# Fitting a minibinder to a DUF4174 protein

How can a small helical protein cover a surface that mixes oily side chains, exposed backbone and charges of both signs? Nonpolar groups favor burial, while polar groups need new partners when they lose water. This is the problem posed by a DUF4174 domain-containing protein from Mariniradius, shown here as what may be a single domain. All structures and changes in binding are computed, not measured.

Target: MQWKNRVVVYFPEKGKSLEAKGLEEEMAELKLVWFNLDNDLKTNYPKPIHPDFVHSLKGKFDDVSPGSWVLLGLDGGIKLSGRGDPDWKLIFSTINSMPMRRAETKREIYF

Starting binder: SFMDRVDDPAFFASLTEEQVRAYMDELVIMARHAYRQYREGGGRLNRLEREQYRYIRRMRARFNARLAELLAQ

Predicted structure:
């Protein structure tokens, strides 16, 4: 998953969940996978998630405040973060502004 | 490790000048967003924002070092 997908992780407030309906095509084009990191992990990733990945993710973000989100790039680096619900417009515009995203259509260069 | 590219010398050694400059341009974009979040948060950083700044700083140092190697060739 790292080096193949961009990842959004949402740390939900109680009673909230990630809303991503109607965005499936854009997310597929951007190779973007999201995780709703709740007691019951939810994702748009189409394959089973390896338990080591989930454990690593929870370990890395074990003290993150509820009601926040993070965008991880292809390299696993924190490209963007935000407070509140995921701002998909901001997330997509940020990814599309990056030189490495534009290079994907020319040379398949990934970060 | 999930987030340990900064400690992977083979990755940096594989980069061309064009790739290094593209990554550095990306870091500028990331830094701009990080600074915006800092201002909007009242000058205080949460845990994610601190991790983001640390990552940007460390990667910038690595890319600068690689660029210097390439320019010395």
């Amino acid at each position: 998953m790292q080096w193949k997908n961009r990842v959004v992780v949402y740390f939900p407030e109680k009673g909230k969940s990630l809303e991503a309906k109607g965005l499936e095509e854009e997310m597929a084009e951007l190779k973007l996978v999201w995780f709703n990191l709740d007691n019951d992990l939810k994702t748009n990733y189409p394959k089973p998630i390896h338990p080591d990945f989930v454990h690593s993710l929870k370990g890395k973000f074990d003290d993150v405040s509820p009601g926040s989100w993070v965008l991880l790039g292809l390299d696993g680096g924190i490209k963007l973060s935000g407070r509140g619900d995921p701002d998909w417009k901001l997330i997509f515009s940020t990814i599309n502004s990056m030189p490495m995203r534009r290079a994907e259509t020319k040379r398949e260069i990934y970060f | 490790s999930f987030m340990d590219r900064v400690d992977d010398p083979a990755f940096f050694a594989s980069l061309t000048e064009e790739q290094v400059r593209a990554y550095m341009d990306e870091l500028v974009i990331m830094a701009r967003h990080a600074y915006r979040q800092y201002r909007e948060g009242g000058g205080r950083l949460n845990r994610l924002e601190r991790e983001q700044y640390r990552y940007i700083r460390r990667m910038r140092a690595r890319f600068n070092a690689r660029l210097a190697e390439l320019l010395a060739q």

Each mutant is made from the working design, the best binder so far, and compared with it. Mutations are always in the binder.

## The central strand and its flanks

Problem: What happens with aspartate in place of Glu26 and arginine in place of Tyr55? Glu26 forms a salt bridge with target Lys79 and touches Met98, Pro99 and Met100. Tyr55 hydrogen-bonds to target Asp75 and rests on Gly77.

Solution: The modelled interaction gets much weaker, and the binder cannot be placed reliably. The shorter aspartate may fall short of the lysine, though either mutation could be responsible.

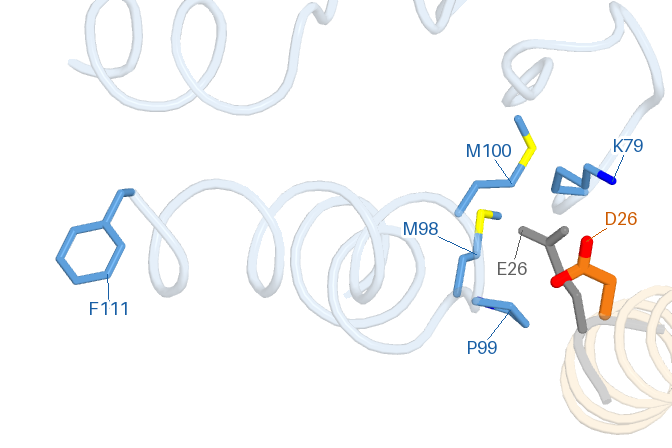
Aspartate in place of Glu26 near target Lys79, Met98, Pro99 and Met100, with the old side chain gray, the new one orange and target residues blue. Only one of the repeated predictions is pictured each time, with dashes for its possible hydrogen bonds; the discussion ignores those that don't recur across predictions.

Problem: What about methionine in place of Tyr23 and glutamate in place of Gln52? Tyr23 lies against target Met100, while Gln52 touches target Ile78 and hydrogen-bonds to the Lys79 backbone.

Solution: This pair greatly weakens the modelled interaction and leaves the pose uncertain. Glutamate lacks glutamine's hydrogen-bond donor, which may matter beside a strand.

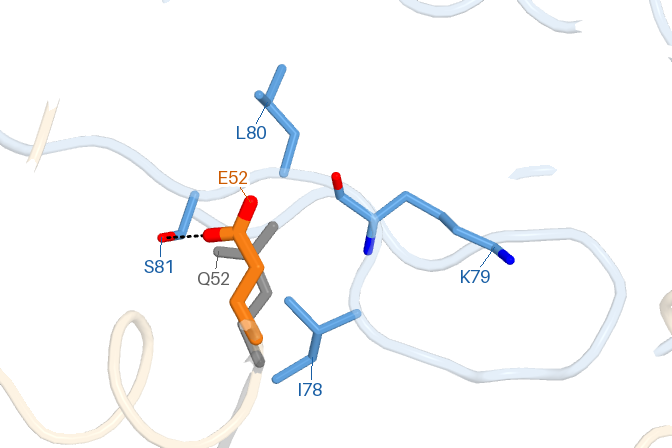
Glutamate in place of Gln52, with target Ile78, Lys79, Leu80 and Ser81.

Problem: How does the binder fare with threonine in place of Arg36 and glutamine in place of Leu48? Arg36 only grazes target Leu90. Leu48 sits in a pocket of target Phe11, Phe61, Val64, Val70 and Ser81.

Solution: The modelled interaction is weaker, with no dependable pose. Burying a polar amide in a mostly oily pocket is a plausible cost.

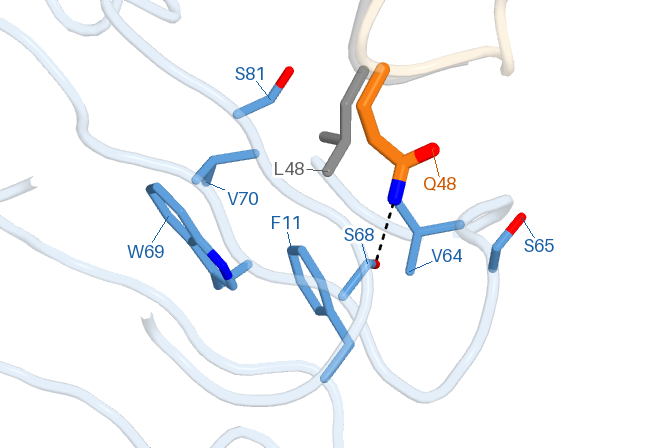
Glutamine in place of Leu48, with target Phe11, Val64, Val70 and Ser81.

Problem: What follows from tryptophan in place of Asn46 and leucine in place of Gln52? Asn46 brushes target Arg83, and Gln52 bonds to the target's Lys79 backbone.

Solution: A much weaker modelled interaction follows, and the binder's position is unclear. Leucine's side chain cannot hydrogen-bond to the strand, although the bulky tryptophan may also interfere.

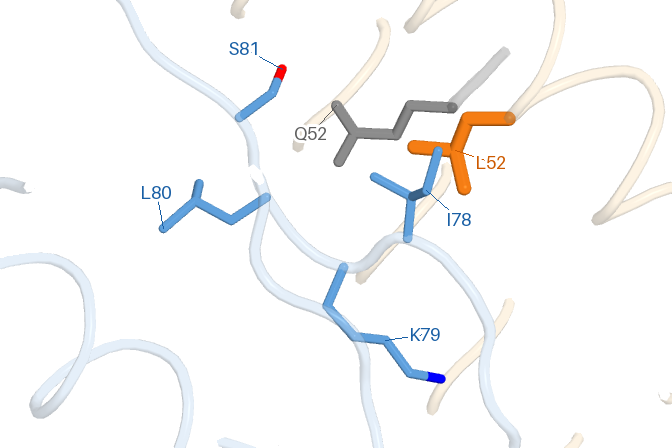
Leucine in place of Gln52, beside target Ile78 through Ser81.

Problem: What is the effect of threonine in place of Leu48, the pocket residue, and histidine in place of Tyr55, which bonds to target Asp75?

Solution: The modelled interaction weakens sharply, and no trustworthy pose emerges. Threonine probably underfills the pocket, and histidine has less reach than tyrosine.

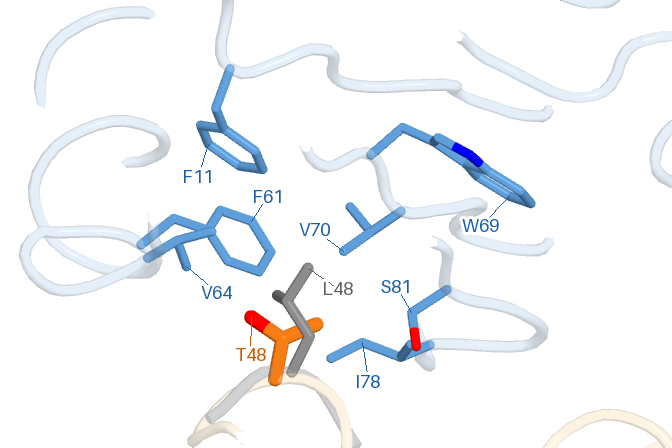
Threonine in place of Leu48, among target Phe11, Phe61, Val64 and Val70.

## The binder's N-terminus and its partners

Problem: What happens with histidine in place of Phe2 and phenylalanine in place of Tyr23? Phe2 contacts target Phe53, Lys60 and Leu72, and its backbone bonds to Gln2. Tyr23 touches target Met100.

Solution: The modelled interaction gets weaker. His2 lies against target Trp3 instead, and Phe23 finds no lasting partner. The more polar histidine may suit the hydrophobic patch less well.

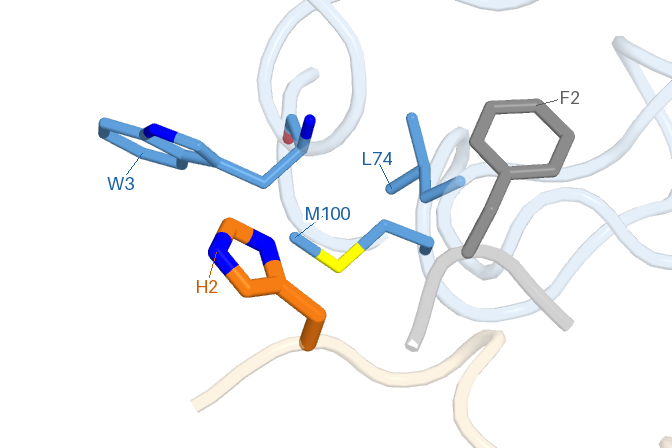
Histidine in place of Phe2 near target Trp3, Leu74 and Met100, with the old binder laid onto the new pose.

Problem: What about tyrosine in place of Arg5 and alanine in place of Arg47? Arg5 touches target Trp3 and Asp75. Arg47 forms a salt bridge with target Asp63 and bonds to the Lys60 backbone.

Solution: Together they weaken the modelled interaction. Tyr5 meets target Gln2 and Trp3 but leaves Asp75, and Ala47 scarcely reaches Asp63. Removing both positive charges near aspartates may contribute.

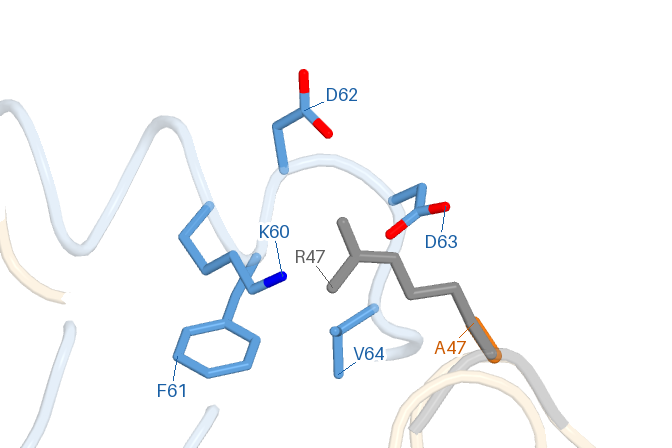
Alanine in place of Arg47, beside target Lys60 through Val64.

Problem: What comes of proline in place of Phe2, which lies on target Phe53, and glutamate in place of Gln52, which bonds to the target's Lys79 backbone?

Solution: The modelled interaction is weaker, and the binder shifts. Pro2 only skims target Asp75 and Lys79, Glu52 bonds to target Ser81, and binder Glu26 loses its salt bridge. Losing the aromatic anchor may help the binder slide.

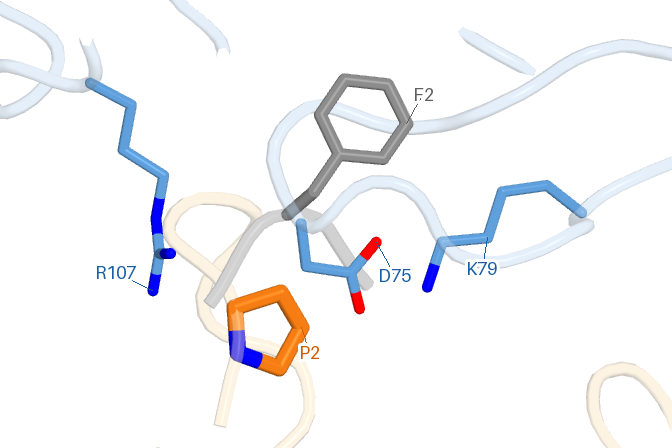
Proline in place of Phe2 near target Asp75, Lys79 and Arg107, with the old binder laid onto the new pose.

## The target's tail, the pocket and the rim

Problem: What happens with glycine in place of Gln19 and isoleucine in place of Phe63? Neither original residue keeps steady contact with the target.

Solution: The modelled interaction gets stronger, and this mutant becomes the working design. Gly19 grazes target Tyr110, while Ile63 makes no lasting contact. Binder Leu15 now meets target Phe111, and binder Thr16 forms a backbone hydrogen bond with Tyr110. Glycine may make room for the target's tail, though its effect is not isolated.

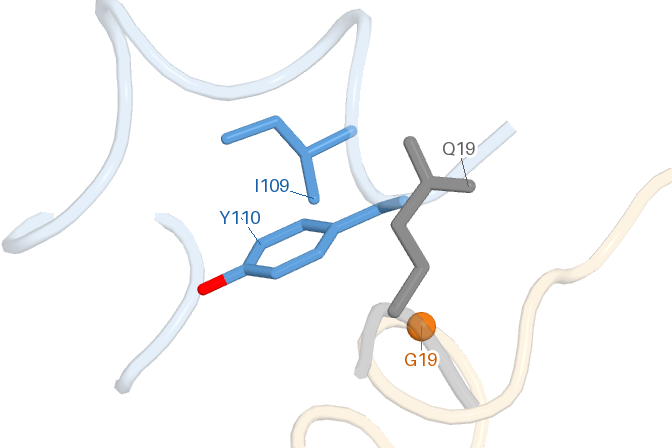
Glycine in place of Gln19, with target Ile109 and Tyr110.

Problem: What about lysine in place of Arg5, which touches target Trp3 and Asp75, and phenylalanine in place of His33, which touches target Leu80 and bonds to Thr94?

Solution: The modelled interaction is about the same, so the working design stays. Lys5 keeps both neighbors and adds a backbone bond to Asp75. Phe33 retains Leu80 but loses the hydrogen bond, which seems dispensable.

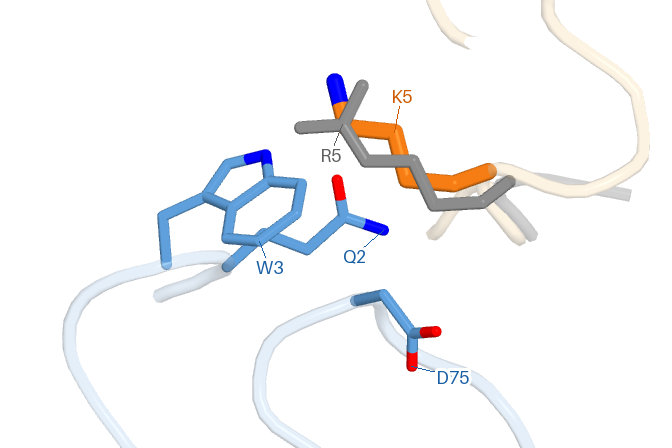
Lysine in place of Arg5, with target Gln2, Trp3 and Asp75.

Problem: How does the binder fare with alanine in place of Gly19, close to target Tyr110, and phenylalanine in place of Leu48, in the pocket around target Val64 and Val70?

Solution: The modelled interaction becomes far weaker. Phe48 stays in the pocket and adds target Ser68, but Ala19 has no steady partner and binder contacts with target Phe111 are lost. The larger side chains may crowd either site.

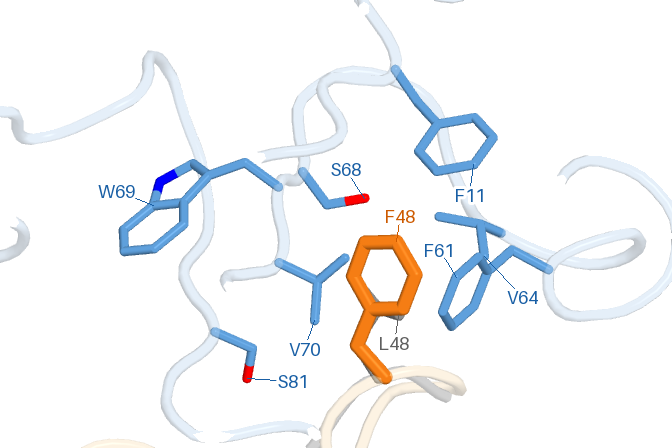
Phenylalanine in place of Leu48, among target Phe11, Phe61, Val64, Ser68 and Val70.

Problem: What follows from lysine in place of Ile29 and glutamine in place of Arg44? Ile29 rests on target Ser97 and Met98, and the Arg44 backbone bonds to target Arg83.

Solution: The modelled interaction weakens greatly, and the binder moves. Lys29 has no stable contact, and Gln44 only brushes Arg83. A charged side chain is probably a poor substitute against methionine.

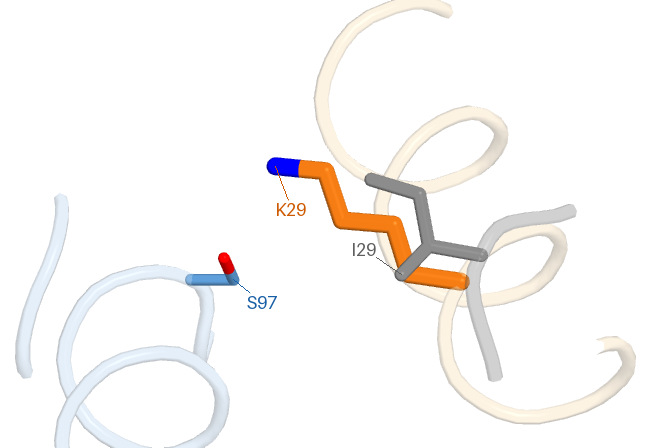
Lysine in place of Ile29 near target Ser97, with the old binder laid onto the new pose.

Problem: What is the effect of leucine in place of Gly19, beside target Tyr110, and glutamine in place of the pocket residue Leu48?

Solution: The result is a weaker modelled interaction. Gln48 bonds to target Ser68 and keeps Val64 and Val70, but leaves the aromatic residues. Leu19 finds no steady partner, and binder Thr16 loses its bonds to Tyr110. Poorer pocket filling and a displaced tail could both contribute.

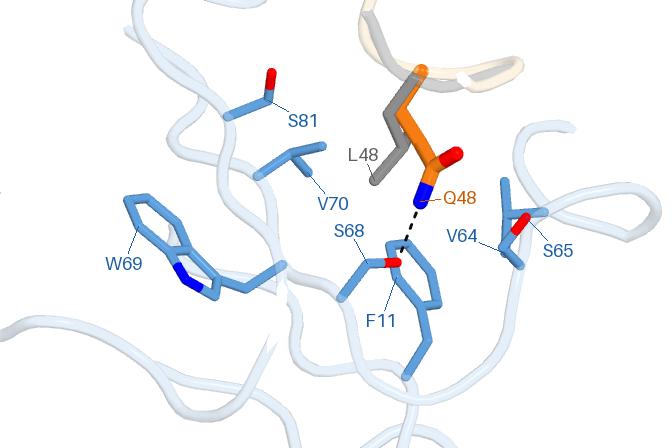
Glutamine in place of Leu48, with target Phe11, Val64, Ser68 and Val70.

Problem: What about asparagine in place of His33 and alanine in place of Arg47? His33 contacts target Leu80 and Thr94. Arg47 now pairs with target Asp62 and contacts Lys60, Asp63 and Val64.

Solution: The modelled interaction hardly changes, and the working design is retained. Asn33 still touches Leu80, and Ala47 touches Asp63. The salt bridge appears optional here, so the earlier loss with Ala47 may owe more to Tyr5.

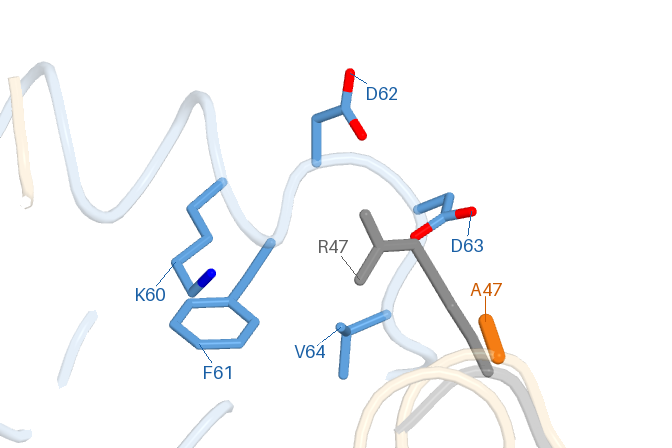
Alanine in place of Arg47, with target Lys60, Asp62, Asp63 and Val64.

## Around the target's glycine loop and Pro99

Problem: What happens with proline in place of Arg5 and arginine in place of Tyr55? Arg5 touches target Trp3 and Asp75. Tyr55 bonds to target Asp75 and Lys79 and lies on Gly77 and Ile78.

Solution: The modelled interaction strengthens, making this the working design, although some tail contacts are lost. Pro5 rests on Asp75, and Arg55 touches Ile78 and bonds to its backbone. Proline may stiffen the binder's loop. Arg55 also appears in the much weaker first mutant, so Asp26 or the different background probably explains that result.

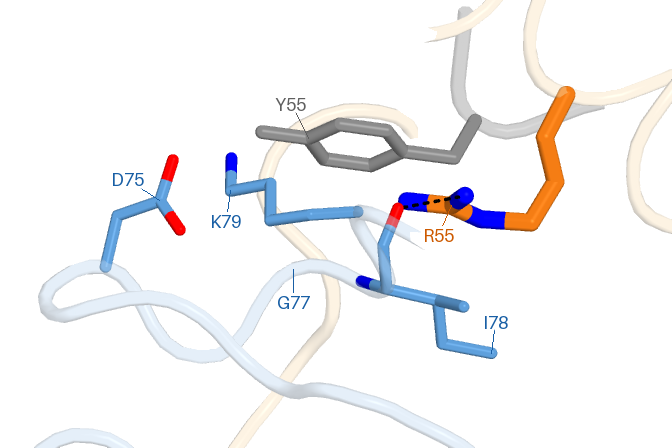
Arginine in place of Tyr55, with target Asp75, Gly77, Ile78 and Lys79.

Problem: What comes of aspartate in place of Ala22, which touches target Pro99, and phenylalanine in place of Ala34, which has no steady target contact?

Solution: The modelled interaction gets weaker. Asp22 still meets Pro99, and Phe34 gains no partner. A carboxylate against proline may be unfavorable, but the contacts give no clear explanation.

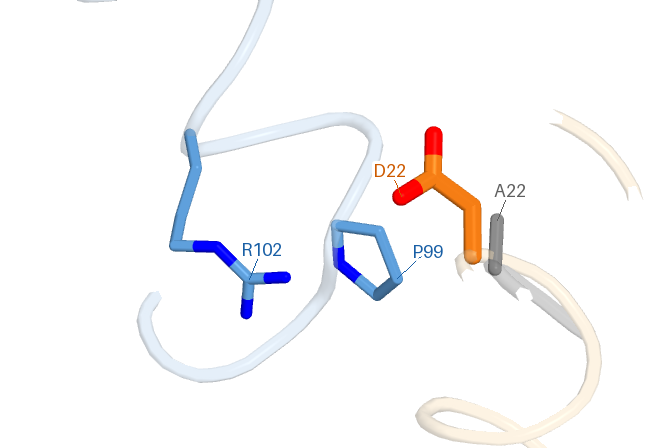
Aspartate in place of Ala22, with target Pro99 and Arg102.

Problem: What about glutamate in place of Asp4 and alanine in place of Asp25? Asp4 grazes target Lys60 and Gly76 through Ile78, while Asp25 has no lasting contact.

Solution: A stronger modelled interaction makes this the working design. Glu4 forms a salt bridge with Lys60, and Ala25 skims target Pro99. Glutamate's extra reach is a likely reason, though removing the charge at 25 may also help.

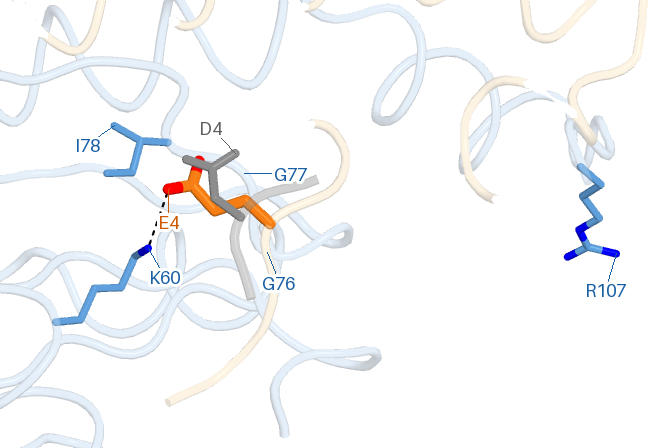
Glutamate in place of Asp4, with target Lys60, Gly76, Gly77 and Ile78.

## The whole interface

This last mutant is the best overall, with a confidently modelled interface and a much stronger predicted interaction than the start. It carries Glu4, Pro5, Gly19, Ala25, Arg55 and Ile63.

Final binder: SFMEPVDDPAFFASLTEEGVRAYMAELVIMARHAYRQYREGGGRLNRLEREQYRRIRRMRARINARLAELLAQ

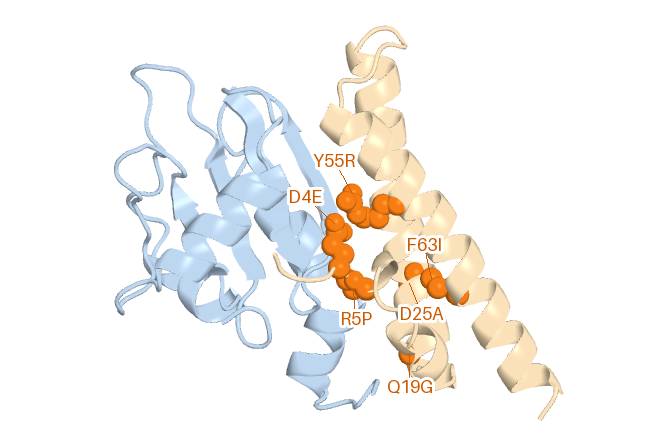
The final complex, with the target pale blue, the binder pale orange and side chains that differ from the start as orange spheres.

Because every mutant pairs two mutations, preferences at single positions remain inferences. The predictions favor hydrophobic anchors on the binder: Leu48 against target Val64 and Val70, Phe2 against target Phe53 and Leu57, and Ile29 against target Met98. They favor Gln52 as a hydrogen-bond partner for the target's central strand, and glutamates at 4 and 26 to reach target Lys60 and Lys79.

Glycine at binder position 19 appears to suit the target's tail, and Pro5 with Arg55 suits the stretch from target Asp75 to Ile78. Binder positions 33 and 47 look more tolerant. The predictions argue against polar or bulkier residues at 48, losing the amide at 52 or the phenylalanine at 2, shortening Glu26, enlarging Gly19, and placing charge at 22 or 29.